Interviewer: A methionine on a helix of our target, a bacterial thioredoxin-like fold domain-containing protein, sits where both antibody chains reach it.

The target is: MEIKVLGTGCPKCKALEKITREVVEESNLNATISKVEDIVEIMKFNVMTTPALVVDGKVVLKGRVPSNDELKEILTKKVFML

The starting Fv is: VH: QVQLVQSGAEVKKPGSSVKVSCKASGGLSSESIISWVRQAPGQGLEWMGWIFPLNRLTNYAQKFQGRVIITADESSNTAYMELNSLKSEDTAVYYCAKHKVYGGYDSDSPSTFAMDIWGQGTMVTVSS VL: DIVLTQTPLSLPVSLGDQASISCRSSQSLKGSYFSNGLHWYLQKPGQSPKLLIYKVSNRASGVPDRFSGSGSGTDFTLKISRVEAEDLGVYFCSQISHAFRTTFGAGTKLELK

In silico complex, binder last:
């Protein structure tokens, strides 16, 4: 599973990265987490708000920070659907 | 070396539409971000929106949402701005501008973009 | 939307004077994705705007070193150490929000006394 956090340096961006790492660890997911901070590379995902979360090339949320339980559901169900 | 050349001045009646063109004479990458900015006589600059031609992603200022349409034709290296339902307060010079991405010197500072190349402007006059 | 407030709106000077222009944002720019993404443009009489300073303090290509920018958070300043005739015109600050939208200050007209 490849997870990309789009956007850095903002409070919501930092919060999204933190909760994503926590959920991946708590759920024992085999995932790589990376950050995308280049504005042109972010816009290639067809987004114009930050933060955003990309899982295996698909934008799964944008412009907000989910709860721990919501993110766990997104990541575990996305794994089964892929 | 990239130059932005805009279409000529226009005179319009209230309620009509205008479409201004902006051609990049030195070529335009599909990854170039193009903004439209207007300036009413004696007034400041007002950002209207931008387009990312690669995926046609657009972003409009809330004031112009529903009245402005920004498009691009990559084959002709031309961007367009269409403003509908014109009023006298839409009388302005309309600029296109190409953004450049700038990196930070600080590792905690993300990149930004700023309008480094501007067109010559297009005067649009709305009068009855 | 983030509002940028420029002061003064008009700045009369003599050639050789030091000039200082303020830009204040309605929200801290430290908290946005485009942290310190405050830019300065100069519009000379009868011309299109030109980028002068990007990201608070970085001079655009060809901009003389008599121009300097500073600030962080909500308060930003453009200084001209020694005004020349070619510096006359209207100065605008701008920012980009993390919704990727730009706003401009109202402008400061630098003009001869």
């Amino acid at each position: 599973m490849e997870i990309k956090v789009l956007g850095t340096g903002c409070p919501k961006c930092k919060a999204l990265e933190k909760i994503t790492r926590e959920v991946v660890e708590e759920s024992n997911l085999n995932a790589t987490i990376s950050k995308v901070e280049d504005i042109v590379e972010i816009m290639k995902f067809n987004v114009m708000t930050t933060p955003a979360l990309v899982v295996d090339g698909k934008v799964v949320l944008k412009g907000r920070v989910p709860s721990n339980d919501e993110l766990k559901e997104i990541l575990t169900k996305k794994v089964f659907m892929l | 070396q990239v130059q932005l050349v805009q279409s000529g001045a226009e005179v319009k009646k209230p309620g009509s539409s205008v479409k201004v063109s902006c051609k990049a004479s030195g070529g335009l990458s599909s990854e170039s971000i193009i903004s439209w900015v207007r300036q009413a006589p004696g007034q400041g600059l007002e950002w209207m929106g931008w387009i990312f031609p690669l995926n046609r992603l657009t972003n409009y200022a809330q004031k112009f949402q529903g009245r402005v349409i920004i498009t691009a034709d990559e084959s002709s290296n031309t961007a367009y701005m269409e403003l509908n339902s014109l009023k006298s307060e839409d009388t302005a010079v309309y600029y296109c501008a190409k953004h450049k991405v700038y990196g930070g010197y600080d590792s905690d500072s993300p990149s930004t973009f700023a309008m480094d190349i501007w067109g010559q402007g297009t005067m649009v006059t709305v009068s009855s | 939307d983030i509002v940028l407030t420029q002061t003064p709106l008009s700045l009369p000077v003599s050639l050789g004077d030091q000039a200082s222009i303020s830009c204040r944002s309605s929200q801290s720019l430290k908290g946005s994705y485009f942290s310190n993404g405050l830019h300065w443009y100069l519009q000379k009489p009868g011309q299109s705007p030109k980028l002068l300073i990007y990201k608070v303090s970085n001079r655009a290509s060809g901009v003389p070193d008599r121009f300097s920018g500073s600030g962080s958070g909500t308060d930003f300043t453009l200084k001209i150490s020694r005004v020349e005739a070619e510096d006359l015109g209207v100065y605008f600050c701008s920012q980009i929000s993390h919704a990727f939208r730009t706003t401009f200050g109202a402008g400061t007209k630098l003009e001869l006394k």

What surrounds that methionine?

Designer: Numbered sequentially along each chain, it is target Met43, ringed by heavy-chain Ile33, Trp50, Phe52 and Leu57 and light-chain Phe100. Target Ile39, Val40 and Met48 extend this hydrophobic patch. All structures and binding effects here are computed, not measured.

Interviewer: What comes of heavy-chain Glu31 to Arg with light-chain Tyr33 to Gln?

Designer: The mutant is predicted to bind more tightly and becomes the reference, the design we build on. Heavy-chain position 31 trades a salt bridge with target Lys44 for bridges with the acidic Asp38 and Glu41. The glutamine replaces tyrosine's hydrogen bond to the target Glu37 backbone with bonds to Thr8 and Thr50, and heavy-chain Ser111 also gains target Thr8. Either substitution could be responsible.

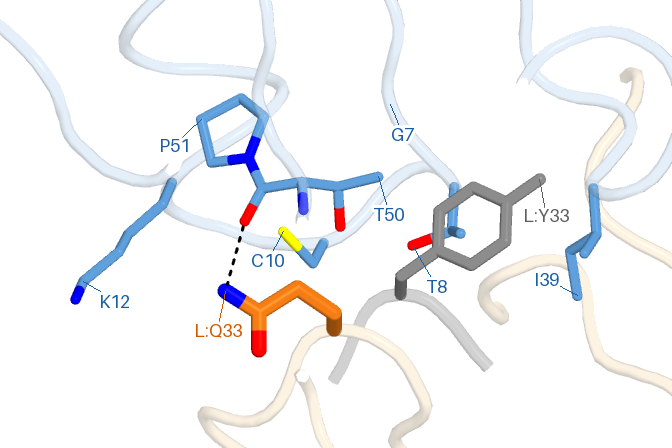
Light-chain Tyr33 to Gln near target Thr8, Cys10 and Thr50, with the old side chain gray, the new orange and target residues blue. These views use one predicted model apiece and draw its polar contacts as dashes; only those that persist from model to model count as bonds in the text.

Interviewer: And heavy-chain Trp50 to Met with Asn55 to Tyr?

Designer: That is computed to be strongly unfavorable, with no reliable placement on the target. In the reference, the tryptophan covers target Met43 and Met48, while the asparagine hydrogen-bonds to Asn46 and the Met43 backbone. Losing either role could be costly.

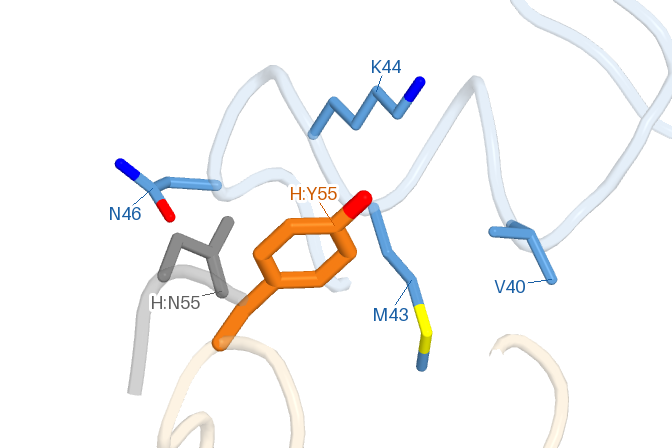
Heavy-chain Asn55 to Tyr beside target Met43, Lys44 and Asn46.

Interviewer: How about heavy-chain Phe52 to Trp and Asn59 to Asp?

Designer: This mutant is predicted to bind much more weakly, and its pose is uncertain. The phenylalanine lies against target Val40, Met43 and Lys44, and the asparagine against Met48. A larger ring may not fit, or a charge may suit methionine poorly.

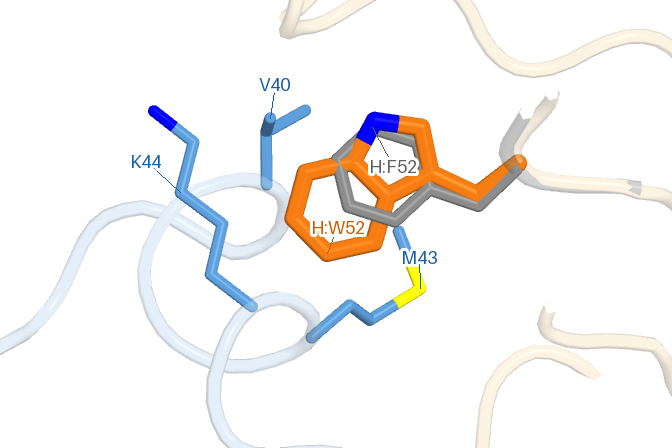
Heavy-chain Phe52 to Trp, overlaid on the reference pose, with target Val40, Met43 and Lys44.

Interviewer: Heavy-chain Arg31 to Tyr with Ser111 to Thr?

Designer: The pair is computed to be very unfavorable, leaving no trustworthy structure. Tyrosine cannot keep arginine's salt bridges, and a branched threonine might disturb serine's hydrogen bonds to the target backbone at Thr8 and Glu37.

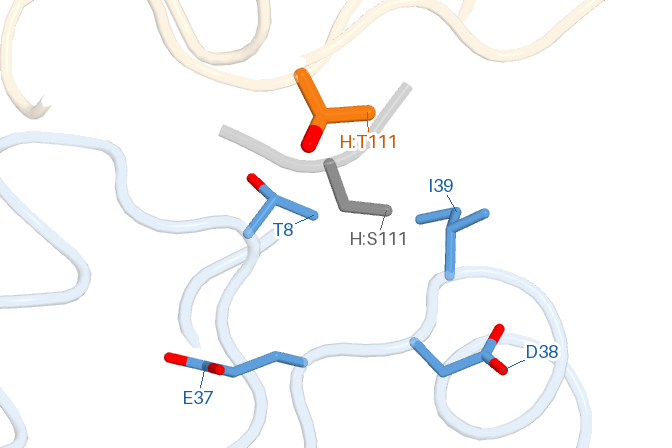
Heavy-chain Ser111 to Thr among target Thr8, Glu37, Asp38 and Ile39.

Interviewer: What about heavy-chain Pro110 to Leu and light-chain Ser32 to Trp?

Designer: It is predicted to bind more weakly than the reference. Leucine loses proline's packing against target Thr8, and heavy-chain Ser111 lets go of that residue too. The tryptophan only brushes target Thr8 and Cys10, apparently offering little in return.

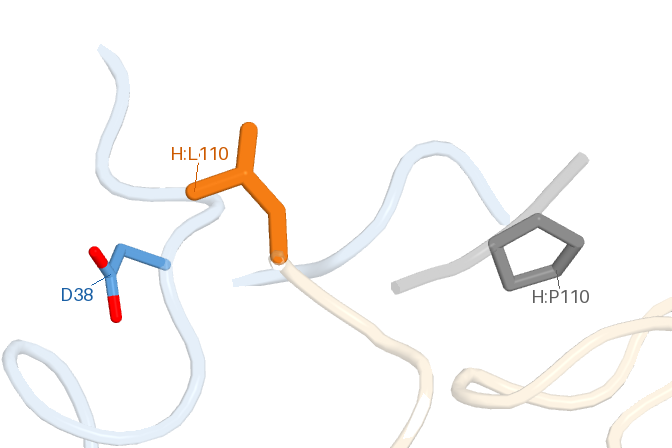
Heavy-chain Pro110 to Leu near target Asp38, with the old binder overlaid on the new pose.

Interviewer: And heavy-chain Asn55 to Arg with Pro110 to Gly?

Designer: Those are computed to be unfavorable. Arginine bonds to the target Lys44 backbone in place of asparagine's bonds to Met43 and Asn46, and glycine merely grazes Thr8 and Gly9. Some packing around target Val40, Met43 and Thr8 also disappears, suggesting a looser fit.

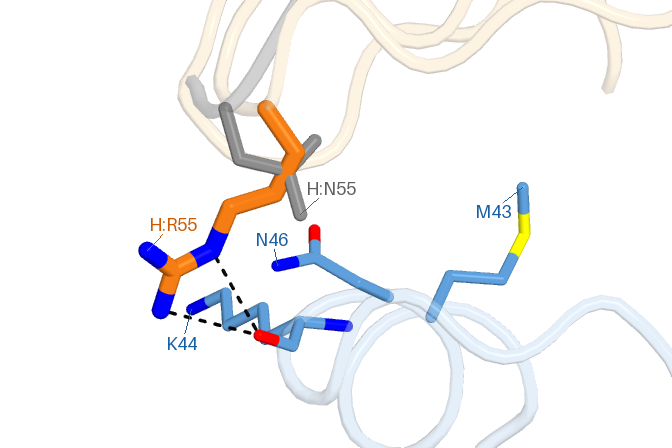
Heavy-chain Asn55 to Arg with target Met43, Lys44 and Asn46.

Interviewer: Take heavy-chain Thr112 to Asp and Phe113 to Asp, plus light-chain Phe100 to Tyr.

Designer: That mutant is predicted to bind far more weakly, without a dependable pose. Both phenylalanines cover target Ile39 in the reference, and the light-chain ring also reaches target Met43, Met48, Thr49 and Thr50. Carboxylates and a hydroxyl are probably costly to bury on so nonpolar a surface.

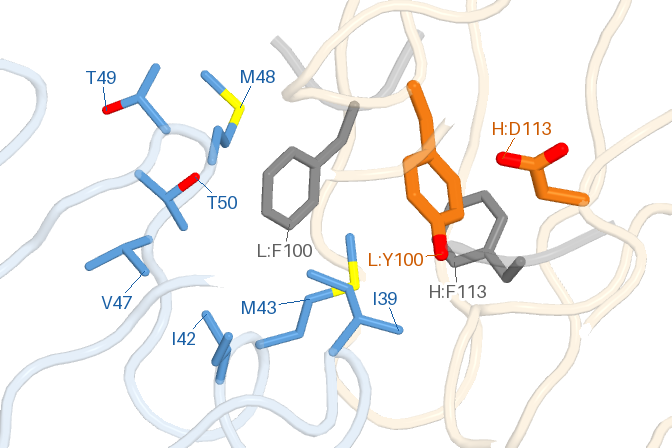
Light-chain Phe100 to Tyr and heavy-chain Phe113 to Asp around target Ile39, Met43 and Met48.

Interviewer: What of heavy-chain Arg31 to Tyr, Phe52 to Asn and Tyr105 to Phe?

Designer: They are computed to be highly unfavorable, and the new contacts cannot be read with confidence. The original tyrosine only skims target Glu37, so removing the salt bridges or the ring over Met43 is the likelier cause.

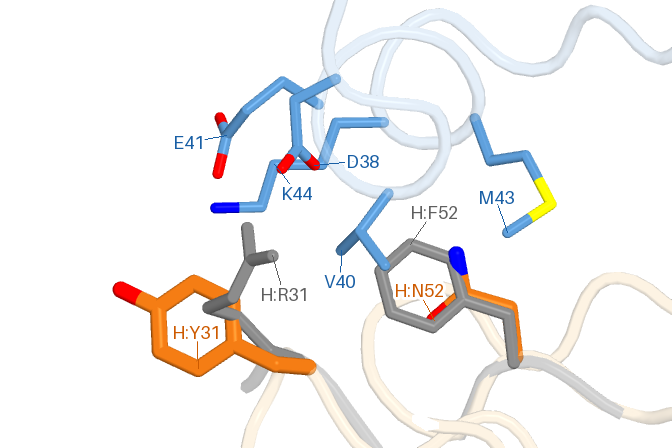
Heavy-chain Arg31 to Tyr and Phe52 to Asn, overlaid on the reference pose, with target Asp38, Glu41 and Met43.

Interviewer: And heavy-chain Leu28 to Ile, Gly104 to Ser and Thr112 to Gly?

Designer: This one is predicted to bind more tightly, so all three enter the reference. None touches the target more than lightly, before or after. Heavy-chain Ser107 gains a hydrogen bond to target Lys14, while heavy-chain Ile33 leaves target Val40. CDR-H3 may settle differently, but the contacts single out no substitution.

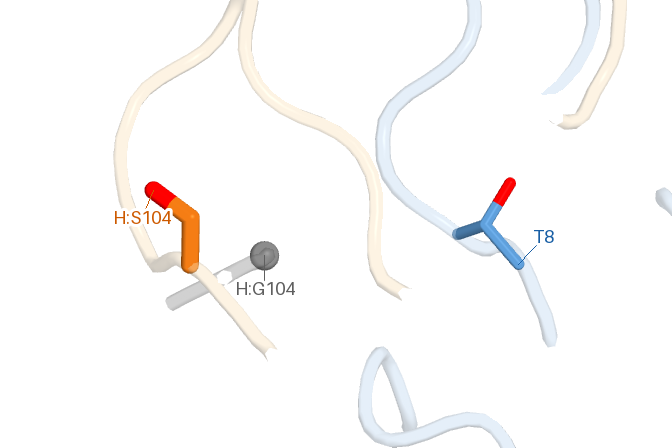
Heavy-chain Gly104 to Ser near target Thr8.

Interviewer: How does heavy-chain Ser107 to Pro fare with light-chain Ser35 to Gly and Thr102 to Ile?

Designer: The set is computed to be unfavorable. Proline gives up serine's hydrogen bonds to target Lys14. Neither light-chain position makes a lasting contact, yet interactions elsewhere with target Thr8, Thr49 and Thr50 are lost, so the effect may be partly indirect.

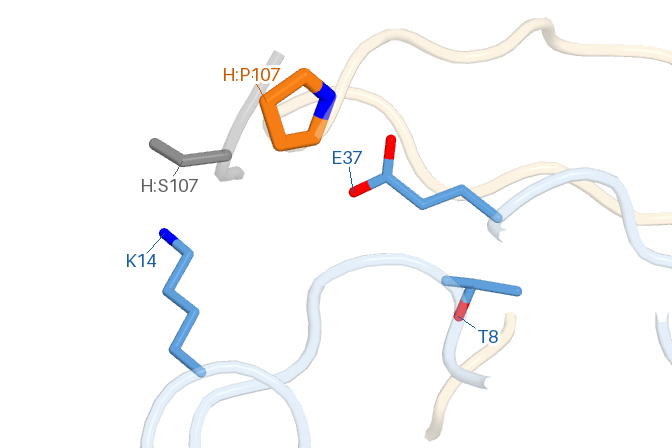
Heavy-chain Ser107 to Pro with target Thr8, Lys14 and Glu37.

Interviewer: Heavy-chain Ser104 to Tyr, Tyr105 to Lys and Ser111 to Thr?

Designer: The mutant is predicted to bind much more weakly. The new tyrosine rests against target Glu37 and Asp38, and the lysine scarcely reaches Glu37. Threonine still meets target Ile39 but lacks serine's hydrogen bonds to the Thr8 and Ile39 backbones, and the loop's bond to Lys14 goes too. Both mutants carrying this threonine fare badly, which casts suspicion on it without isolating it.

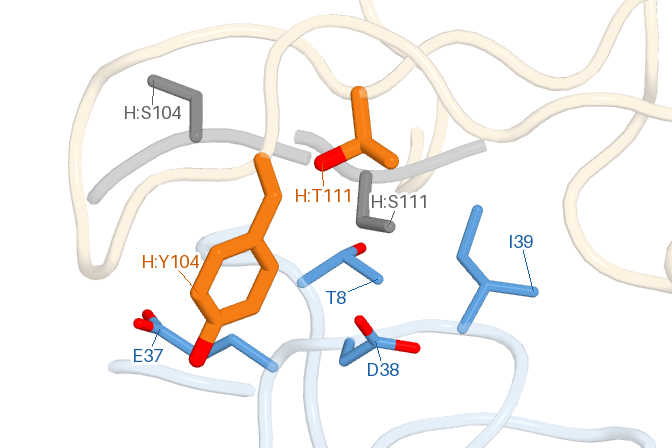
Heavy-chain Ser111 to Thr and Ser104 to Tyr beside target Thr8, Glu37, Asp38 and Ile39.

Interviewer: What about heavy-chain Tyr105 to Asp with Ser107 to Pro?

Designer: That pair is computed to be favorable and joins the reference. The contacts do not explain it: neither new residue holds the target steadily, and hydrogen bonds to target Lys14 and the Thr50 backbone are lost. The Lys14 bonds therefore look dispensable, and proline's effect may depend on the accompanying substitutions.

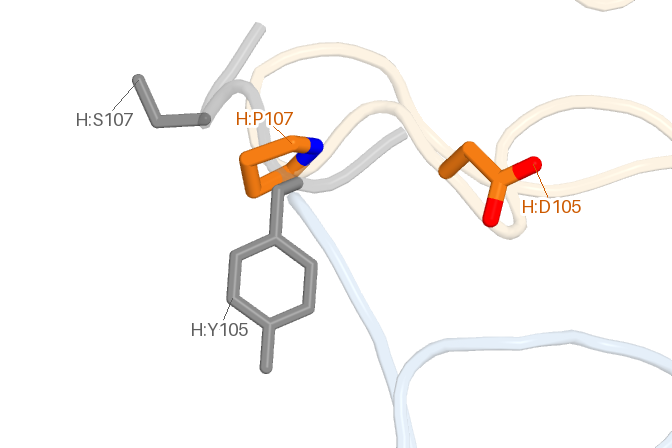
Heavy-chain Ser107 to Pro and Tyr105 to Asp, with the old binder overlaid on the new pose and no target residue near enough to draw.

Interviewer: And heavy-chain Leu54 to Trp, Leu57 to Ile and Pro110 to Ala?

Designer: It is predicted to bind far more weakly. Tryptophan meets target Lys44 just as leucine does, isoleucine shifts from Met48 to Met43, and alanine brushes Ile39 instead of Thr8. Heavy-chain Ser111 loses its packing on target Asp38 and its bond to the Ile39 backbone, which may contribute.

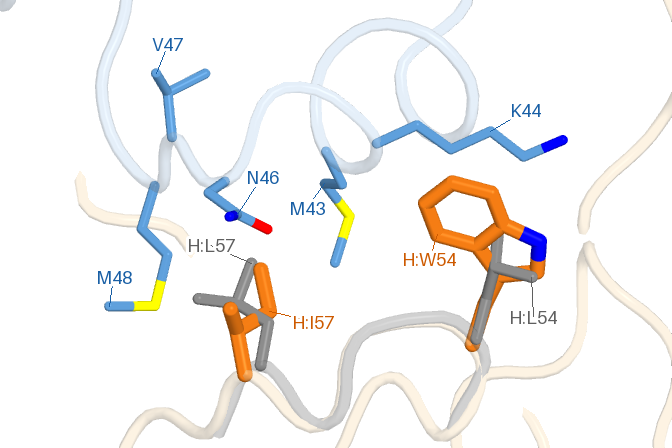
Heavy-chain Leu57 to Ile and Leu54 to Trp with target Met43, Lys44, Asn46 and Met48.

Interviewer: Heavy-chain Asn59 to Thr with Ser104 to Gly?

Designer: Together they are computed to be unfavorable. Threonine keeps the contact with target Met48, but glycine lacks the side chain that lies against Asp38 in this reference. Light-chain Phe100 also slips off target Thr50. Either loss could matter.

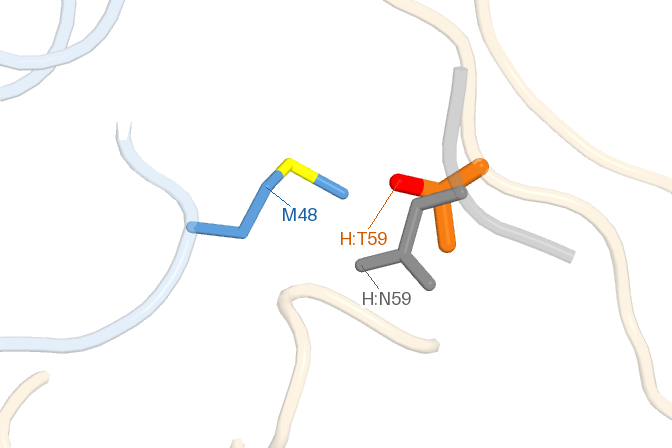
Heavy-chain Asn59 to Thr beside target Met48.

Interviewer: What happens with light-chain Ala99 to Pro and Phe100 to Val?

Designer: The mutant is predicted to bind more weakly. Phenylalanine spans target Ile39, Met43, Met48, Thr49 and Thr50, whereas valine retains only Met48 and is probably too short. Proline stays peripheral, and a new contact between light-chain His98 and target Thr49 does not appear to compensate.

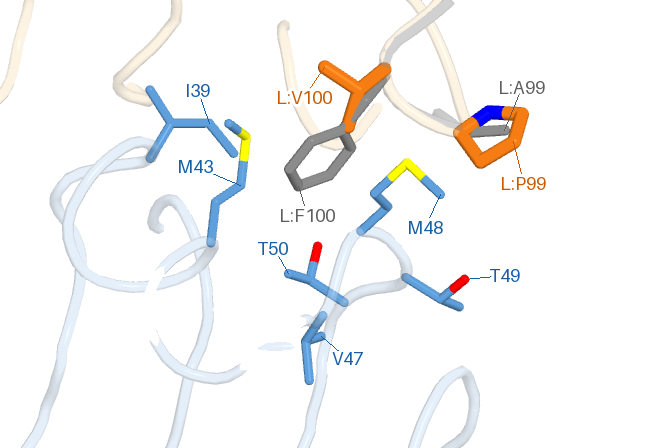
Light-chain Phe100 to Val and Ala99 to Pro facing target Ile39, Met43, Met48 and Thr50.

Interviewer: Which design comes out best overall?

Designer: The one combining heavy-chain Leu28 to Ile, Glu31 to Arg, Gly104 to Ser, Tyr105 to Asp, Ser107 to Pro and Thr112 to Gly with light-chain Tyr33 to Gln. It is predicted to bind much more tightly than the start, with a confidently modelled interface.

Its sequence is: VH: QVQLVQSGAEVKKPGSSVKVSCKASGGISSRSIISWVRQAPGQGLEWMGWIFPLNRLTNYAQKFQGRVIITADESSNTAYMELNSLKSEDTAVYYCAKHKVYGSDDPDSPSGFAMDIWGQGTMVTVSS VL: DIVLTQTPLSLPVSLGDQASISCRSSQSLKGSQFSNGLHWYLQKPGQSPKLLIYKVSNRASGVPDRFSGSGSGTDFTLKISRVEAEDLGVYFCSQISHAFRTTFGAGTKLELK

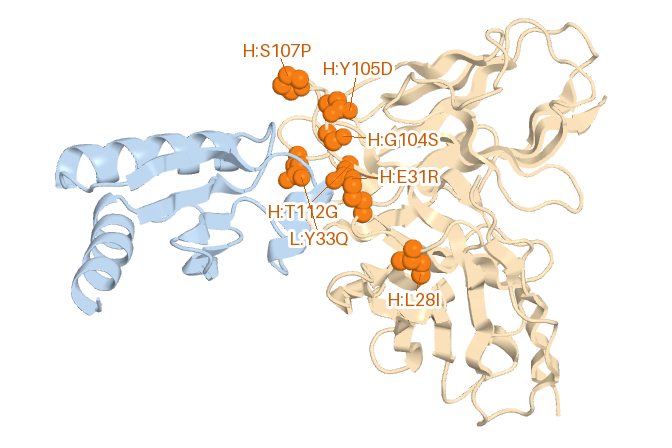
The whole final complex, with the target pale blue, the binder pale orange and side chains that differ from the start as orange spheres.

Interviewer: So what does this target want from a binder?

Designer: The predictions favor aromatic cover for target Ile39, Val40, Met43 and Met48, supplied by heavy-chain Trp50, Phe52 and Phe113 and light-chain Phe34 and Phe100, with heavy-chain Leu54 and Leu57 alongside. At the rim, they favor a positive heavy-chain Arg31 facing target Asp38 and Glu41, a polar light-chain Gln33 at target Thr50, and compact heavy-chain Asn55 and Ser111 bonding to the target backbone.

They disfavor mutants that resize the central rings, put charge on the hydrophobic patch or enlarge those compact residues. Lightly engaged CDR-H3 positions seem to leave more room for change. Because the substitutions all come in groups, each preference for a single position remains an inference.